The target is a macro domain-containing protein from Bacillota, possibly represented here by a single domain.

Target sequence: MDIRITFEDIFEIESDGLVFFSDNALLDEGSNSLIENAGERVLLPLSKVQGVATGDVKLIPGFDLKQLYIFLTVLPEDIESKLNQKLFKDSFKKIIELSKEYNLESIAINLNYLKERYGEYYIDCLNRVLRSDDYKFEDLIVFLCG

Starting minibinder, 68 residues: MSERERVREEIAELYADYLFSLYYEAMSRLKRSGNASFEELREFRRRFFEEADRFIEEEVERELRRRQ

A model of the two together, with the target as the first chain:
């Protein structure tokens, strides 16, 4: 896994995929920013994110983004229990597997969202996926936008 | 919301998975070929959704006529 840390705006990164973390509300600042950059076509699939279980991932087109794809995923409320840590990791495992299936060479992840939601404890859970034996040799470039 | 707008939402929802599947396959094929730049992939995407919009409008017109 080729991990690159950047402070650029996630929507300006020329990656194949963008990871978007949804919640049930869909009315937060993050959703507005996605709609502004992706355009109105994103509204229909975004309105259906309530059908995405925690730890699952929905792939949709990137619409008007620089990115070609959007990964919609729902993360657990916290990562304190083993179950929630598994659900957190399951989301990223599915994103990596979908990236392989559709020949994506790069994805962008919003670290500010993860830090805001989980404090600094997200780092260990995220590294356990990206540096695992299953994925550590993958060619995928992961932009961590902070 | 007008009847046309309501029908458009229904038709878009009905065909969304189909149109997205076509997008994924076409984009994956273009990326695998190695012959398209990032800008060319984005231009293909733009044209794809223009055609998708036209398809949806044709289905909307068919459904409105069916409901008469």
């Amino acid at each position: 896994m080729d991990i690159r840390i950047t402070f650029e705006d996630i929507f300006e990164i020329e990656s194949d995929g963008l990871v978007f973390f949804s919640d049930n509300a869909l009315l937060d600042e993050g959703s507005n920013s996605l709609i502004e950059n992706a355009g109105e076509r994103v509204l229909l699939p975004l309105s259906k994110v309530q059908g995405v279980a925690t730890g699952d991932v929905k792939l949709i087109p990137g619409f008007d983004l620089k990115q070609l794809y959007i990964f919609l995923t729902v993360l657990p409320e916290d990562i304190e229990s083993k179950l929630n840590q598994k659900l957190f990791k399951d989301s990223f495992k599915k994103i990596i597997e979908l990236s392989k299936e559709y020949n994506l060479e790069s994805i962008a992840i919003n670290l500010n969202y993860l830090k805001e939601r989980y404090g600094e404890y997200y780092i260990d859970c995220l590294n356990r996926v990206l540096r695992s034996d299953d994925y550590k040799f993958e060619d995928l470039i992961v932009f961590l936008c902070g | 919301m007008s009847e046309r707008e309501r029908v458009r939402e229904e038709i878009a929802e009905l065909y969304a998975d189909y149109l997205f599947s076509l997008y994924y396959e076409a984009m994956s094929r273009l990326k695998r070929s190695g012959n398209a730049s990032f800008e060319e992939l984005r231009e293909f995407r733009r044209r794809f959704f223009e055609e998708a919009d036209r398809f949806i409008e044709e289905e909307v017109e068919r459904e409105l006529r069916r409901r008469q």

The target's site centered on a hydrophobic patch formed by Pro45, Leu59, Ile60, Pro61, Phe63, Leu68, Tyr69 and Tyr102. Its loop from Gly62 to Leu68 offered backbone groups for hydrogen bonding. Basic Arg41 and Lys48 and acidic Glu14, Asp16 and Glu105 completed the main features of a surface that the binder met with two helices.

All structures and outcomes here reflect computer predictions, not laboratory measurements. Each variant was made from and compared with the reference, the best design up to that point, initially the starting sequence.

## Variant 1

In silico, the Glu13Asp, Lys31Phe and Arg32Lys variant's affinity fell far below the reference's. Asp13 kept the salt bridge to target Lys48, and Lys32 rested against target Asn103. Phe31, however, traded salt bridges with target Asp16 and Glu105 for nearby packing, plausibly leaving those acids without a partner.

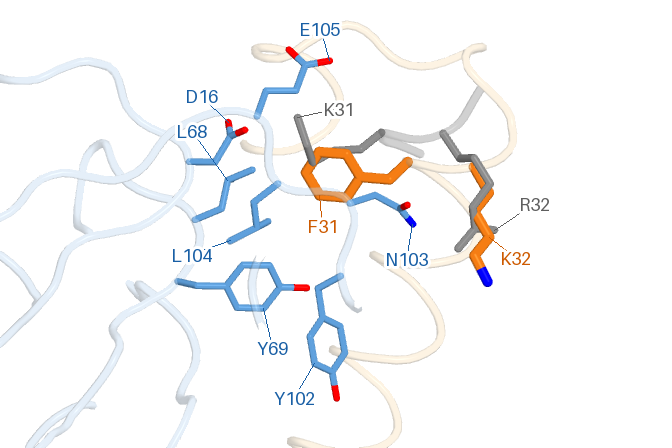
Lys31Phe and Arg32Lys near target Asp16, Asn103 and Glu105, with old side chains gray, new ones orange and target residues blue. In every panel, a dashed line is a polar contact in that particular model; the text follows the consensus of the predictions, so the two can differ.

## Variant 2

Tyr23Asp, Arg42Gln and Arg45Ile appeared to compromise predicted binding severely, and the binder could not be placed reliably. Binder Tyr23 and Arg45 had hydrogen-bonded to the target loop's backbone, a role probably beyond a short aspartate or a nonpolar isoleucine.

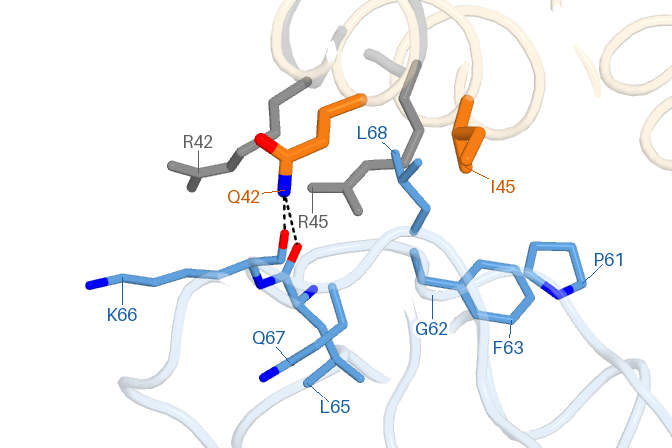
Arg45Ile and Arg42Gln beside target Phe63, Leu65, Lys66 and Gln67.

## Variant 3

For Ala16Trp, Phe20Leu and Phe38Trp, binding was expected to be weaker than the reference's. Both tryptophans found packing partners, but Leu20 retained only target Pro61, giving up Pro45 and Phe63. Added bulk elsewhere apparently did not compensate for the missing ring.

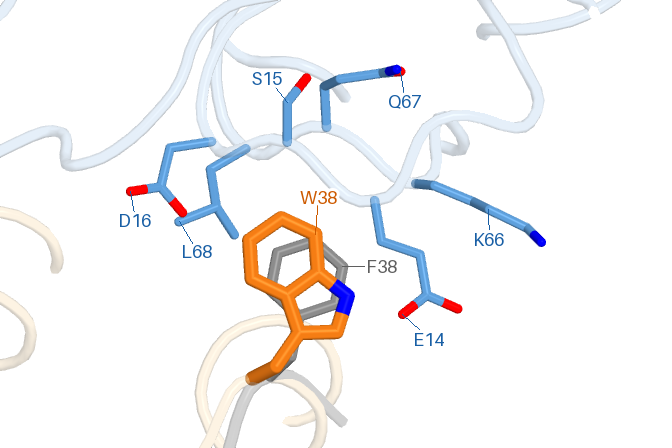
Phe38Trp beside target Glu14, Ser15, Asp16 and Leu68.

## Variant 4

For Glu13Trp, Arg42Glu and Arg45Asn, computed binding was much lower, with no dependable bound arrangement. The binder's salt bridge to target Lys48 was no longer possible, and Asn45 was probably too short to reach the target loop's backbone.

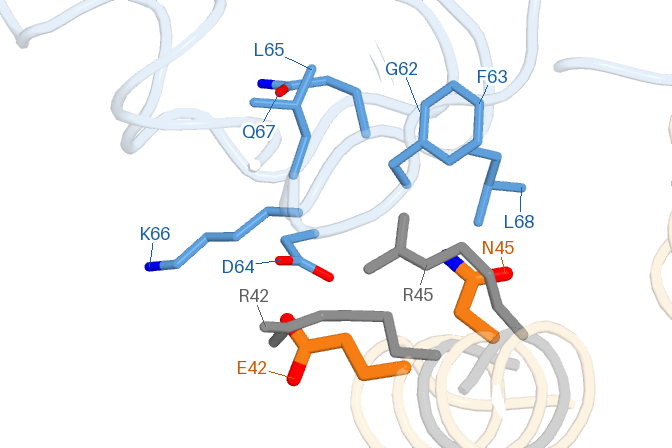
Arg45Asn and Arg42Glu beside target Phe63, Asp64, Lys66 and Gln67.

## Variant 5

After Phe20His, Phe38Gly and Phe49Gln, modelled affinity stood far below the reference's, and the binder's placement became uncertain. Its Phe20 and Phe49 had covered target Pro61 and Phe63, while Phe38 lay against target Leu68. Removing so much hydrophobic surface at once likely undermined the interface.

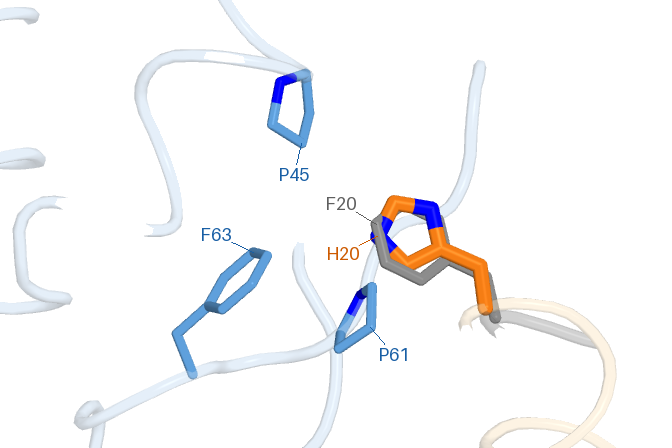
Phe20His beside target Pro45, Pro61 and Phe63.

## Variant 6

In silico, the Ala12Leu, Tyr23Thr and Asp53Trp variant's affinity declined sharply, and no trustworthy complex emerged. Thr23 probably lacked tyrosine's reach toward target Pro61, Leu68 and Tyr69, while Trp53 could form no salt bridge with target Arg41.

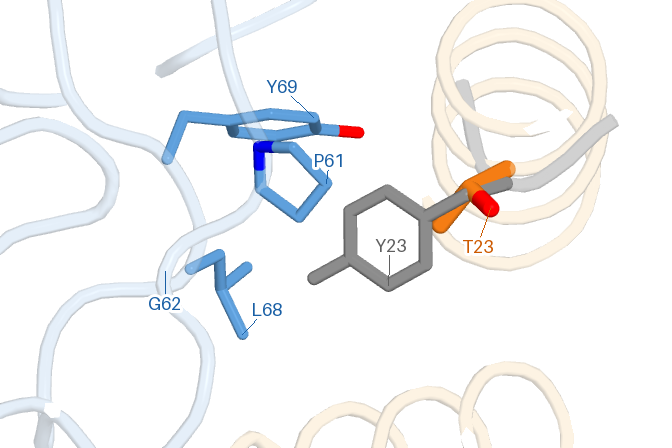
Tyr23Thr beside target Pro61, Leu68 and Tyr69.

## Variant 7

Tyr23Lys, Ser28Ala and Phe49Val appeared to weaken predicted binding greatly. The new contacts could not be established, but the substitutions removed aromatic rings that had covered target Pro61 and the hydroxyl that had bonded to target Asn103. Any of these losses may have contributed.

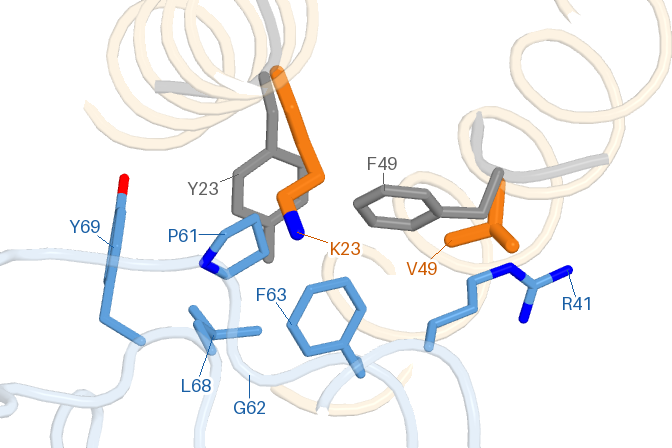
Tyr23Lys and Phe49Val, overlaid on the reference's pose, near target Arg41, Pro61, Phe63 and Tyr69.

## Variant 8

For Met27Tyr, Lys31Arg and Asp53Leu, binding was expected to be much weaker, and the bound geometry was unresolved. A rigid Tyr27 may have fitted poorly where flexible methionine had met target Leu68 and Tyr69, although its effect was not isolated.

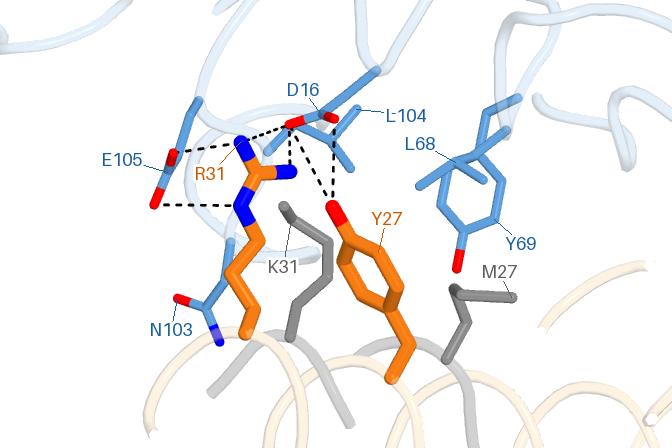
Lys31Arg and Met27Tyr near target Asp16, Leu68, Tyr69 and Glu105.

## Variant 9

For Tyr24Phe, Leu41Asn and Arg45Lys, computed binding was much higher, and all three were carried into a new reference. Phe24 kept tyrosine's packing without its hydrogen bond to the backbone of target Leu59. Asn41 still met target Leu68. Lys45, like arginine, bonded to the backbone of target Phe63, Leu65 and Gln67. Its compact ammonium group may have suited those carbonyls better, but the contacts alone did not explain the gain.

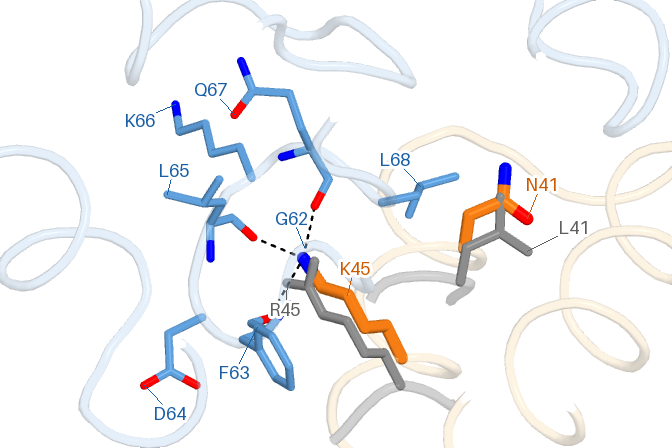
Arg45Lys and Leu41Asn beside target Phe63, Leu65, Gln67 and Leu68.

## Variant 10

After Phe20Met, Phe38Arg and Lys45Met, modelled affinity stood below the new reference's. Arg38 gained a salt bridge to target Asp16, but Met45 could not hydrogen-bond to the loop. The binder shifted, its Met20 leaving target Pro61 and Phe63 and its Tyr23 losing the bond to target Leu68. Ring packing and backbone bonds had probably held it in register.

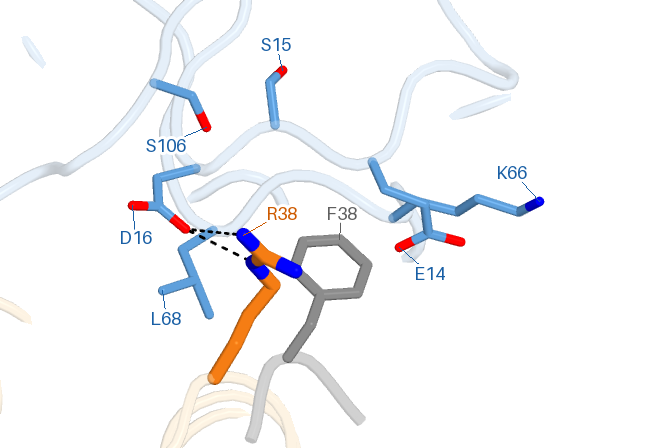
Phe38Arg beside target Glu14, Asp16 and Leu68.

## Variant 11

In silico, the Ser2Thr, Phe24Tyr and Asn41Leu variant's affinity was on par with that of the reference, which was retained. Tyr24 regained its bond to target Leu59, Leu41 met target Leu68, and Thr2 made no lasting contact. Since only Ser2Thr and Arg45Lys separated this variant from the start, Lys45 was the likely source of the earlier gain.

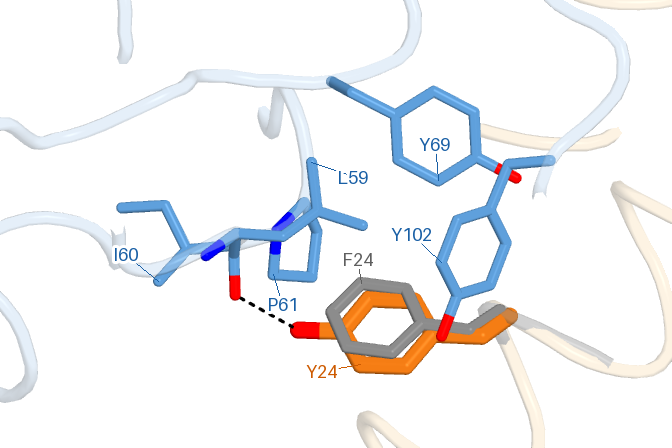
Phe24Tyr among target Leu59, Ile60, Pro61, Tyr69 and Tyr102.

## Variant 12

Lys31Arg, Phe38Asn and Asp53Tyr appeared to compromise predicted binding. Arg31 paired with target Asp16 but not Glu105, Asn38 only grazed target Glu14, and Tyr53 replaced the salt bridge to target Arg41 with a hydrogen bond and packing. Poorer charge pairing and the lost ring at binder position 38 were both plausible causes.

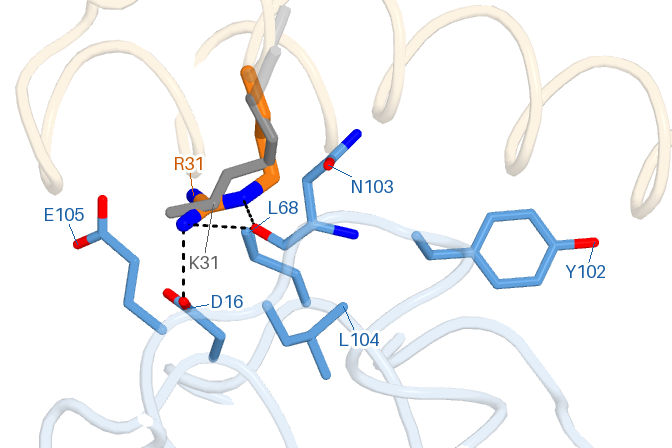
Lys31Arg beside target Asp16, Asn103 and Glu105.

## Variant 13

For Phe24Tyr, Phe38Met and Asp53Phe, binding was expected to be about equal to the reference's, and none was kept. Tyr24 again bonded to target Leu59, Met38 touched only target Glu14, and Phe53 lay against target Arg41. The salt bridge there seemed dispensable, though new binder packing on target Leu44 may have compensated.

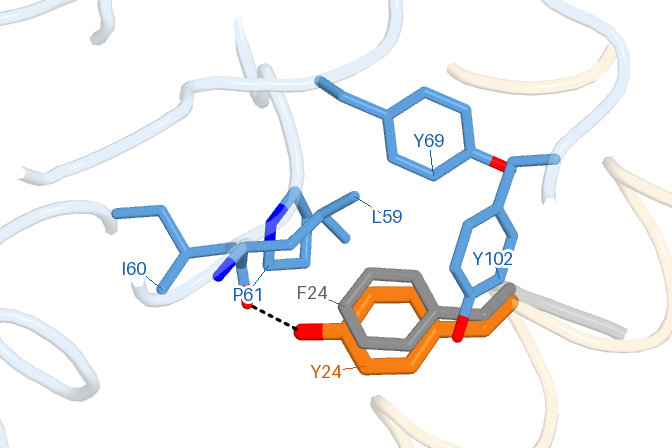
Phe24Tyr beside target Leu59, Pro61 and Tyr102.

## Variant 14

For Phe20Arg, Arg32Tyr and Lys45Arg, computed binding was far lower. Arg20 and Tyr32 gained hydrogen bonds to target Leu59 and Asn103, respectively, and Arg45 still bonded to the loop. These probably could not offset replacing a ring with a charge over the hydrophobic patch and giving up Lys45.

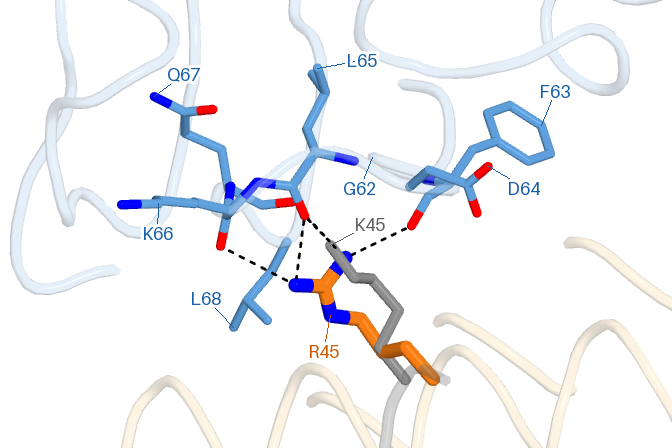
Lys45Arg beside target Phe63, Leu65, Lys66 and Gln67.

## Variant 15

After Phe20Tyr, Phe38His and Arg42Val, modelled affinity stood above the reference's, and this variant took its place. Tyr20 preserved the aromatic packing, while Val42 merely brushed the target loop. His38 lay against target Glu14 and Leu68 and added hydrogen bonds to Asp16 and the Lys66 backbone. A polar ring plausibly suited this partly acidic surface, though no substitution was tested alone.

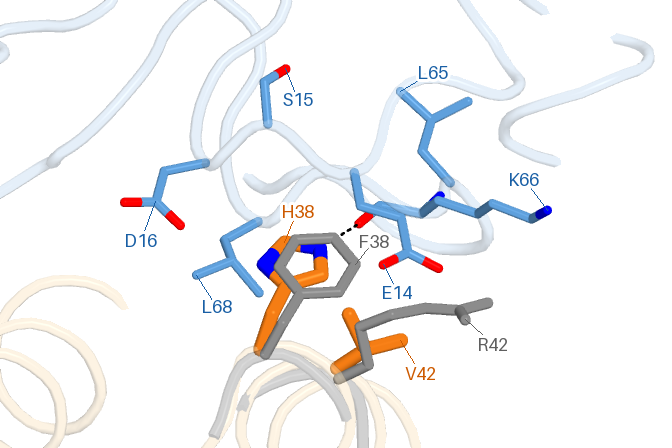
Phe38His and Arg42Val near target Glu14, Asp16, Lys66 and Leu68.

## Variant 16

In silico, the Arg32Ile, Phe49Met and Glu50Asp variant's affinity was about level, leaving the reference unchanged. Met49 kept phenylalanine's contacts with target Arg41, Pro61 and Phe63, suggesting that a ring was optional there. Asp50 paired with target Arg41 and Ile32 met target Asn103, while binder His38 lost its bond to target Asp16.

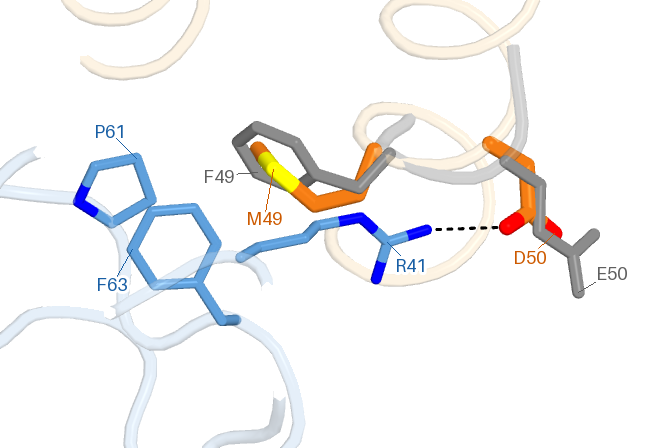
Phe49Met and Glu50Asp beside target Arg41, Pro61 and Phe63.

## Variant 17

Met27Leu, Ser28Phe and Lys31Val appeared to reduce predicted binding. Leu27 kept methionine's partners, but Phe28 exchanged the hydrogen bond to target Asn103 for packing, and Val31 lost the salt bridges to target Asp16 and Glu105. The polar losses seemed the likelier cause.

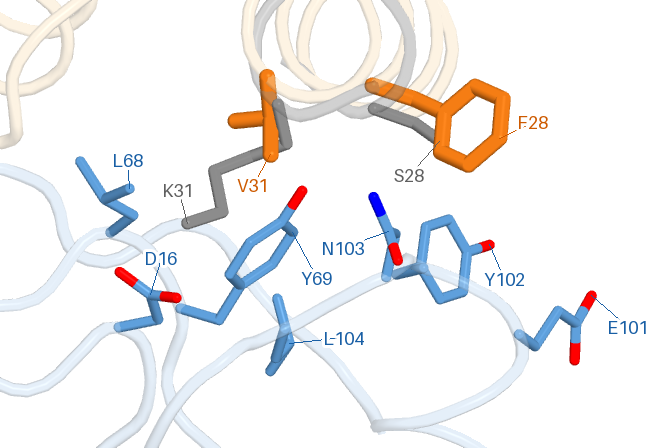
Ser28Phe and Lys31Val near target Asp16, Tyr102 and Asn103.

## Variant 18

For Glu13Asn, Ser28Pro and Glu50Gln, binding was expected to be weaker than the reference's. Asn13 scarcely reached target Lys48, and Gln50 remained peripheral. Pro28 touched target Tyr102 but lost the hydrogen bond to Asn103 and, lacking a backbone NH, may have strained the binder's first helix.

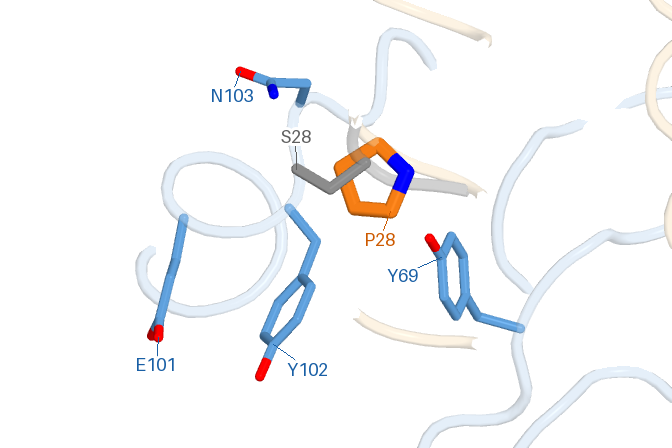
Ser28Pro beside target Tyr102 and Asn103.

## The resulting design

Variant 15 was the best overall, with predicted binding far stronger than the start's and a confidently modelled interface. It carried Phe20Tyr, Tyr24Phe, Phe38His, Leu41Asn, Arg42Val and Arg45Lys.

Final sequence: MSERERVREEIAELYADYLYSLYFEAMSRLKRSGNASHEENVEFKRRFFEEADRFIEEEVERELRRRQ

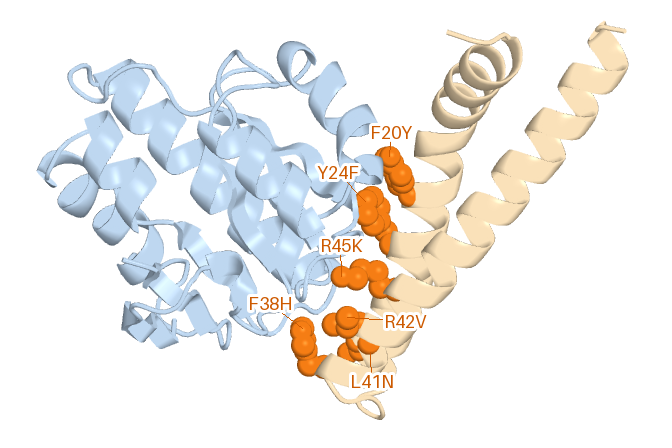
The final complex, with the target pale blue, the binder pale orange and side chains differing from the start as orange spheres.

## What this target wants

Because substitutions came in groups, these preferences are inferences. On the binder's first helix, the predictions favored aromatic rings over the hydrophobic patch around target Pro61: phenylalanine or tyrosine at positions 20 and 24, and tyrosine at 23, which also bonded to the target backbone. Beside them, the better designs kept Met27 for packing, Ser28 for target Asn103, and Lys31 for target Asp16 and Glu105.

On the second helix, the best-supported preference was lysine at 45, donating hydrogen bonds to the target loop's backbone. Histidine at 38 combined packing with polar bonds, and position 49 accommodated a large hydrophobic side chain, phenylalanine or methionine. Binder positions 32, 41, 42 and 53 seemed more permissive.

The predictions disfavored designs that removed the ring at 20 or 23, replaced Ser28 or Lys31, or put a short or nonpolar side chain at 45. Extra bulk or new hydrogen bonds elsewhere did not make up for those losses.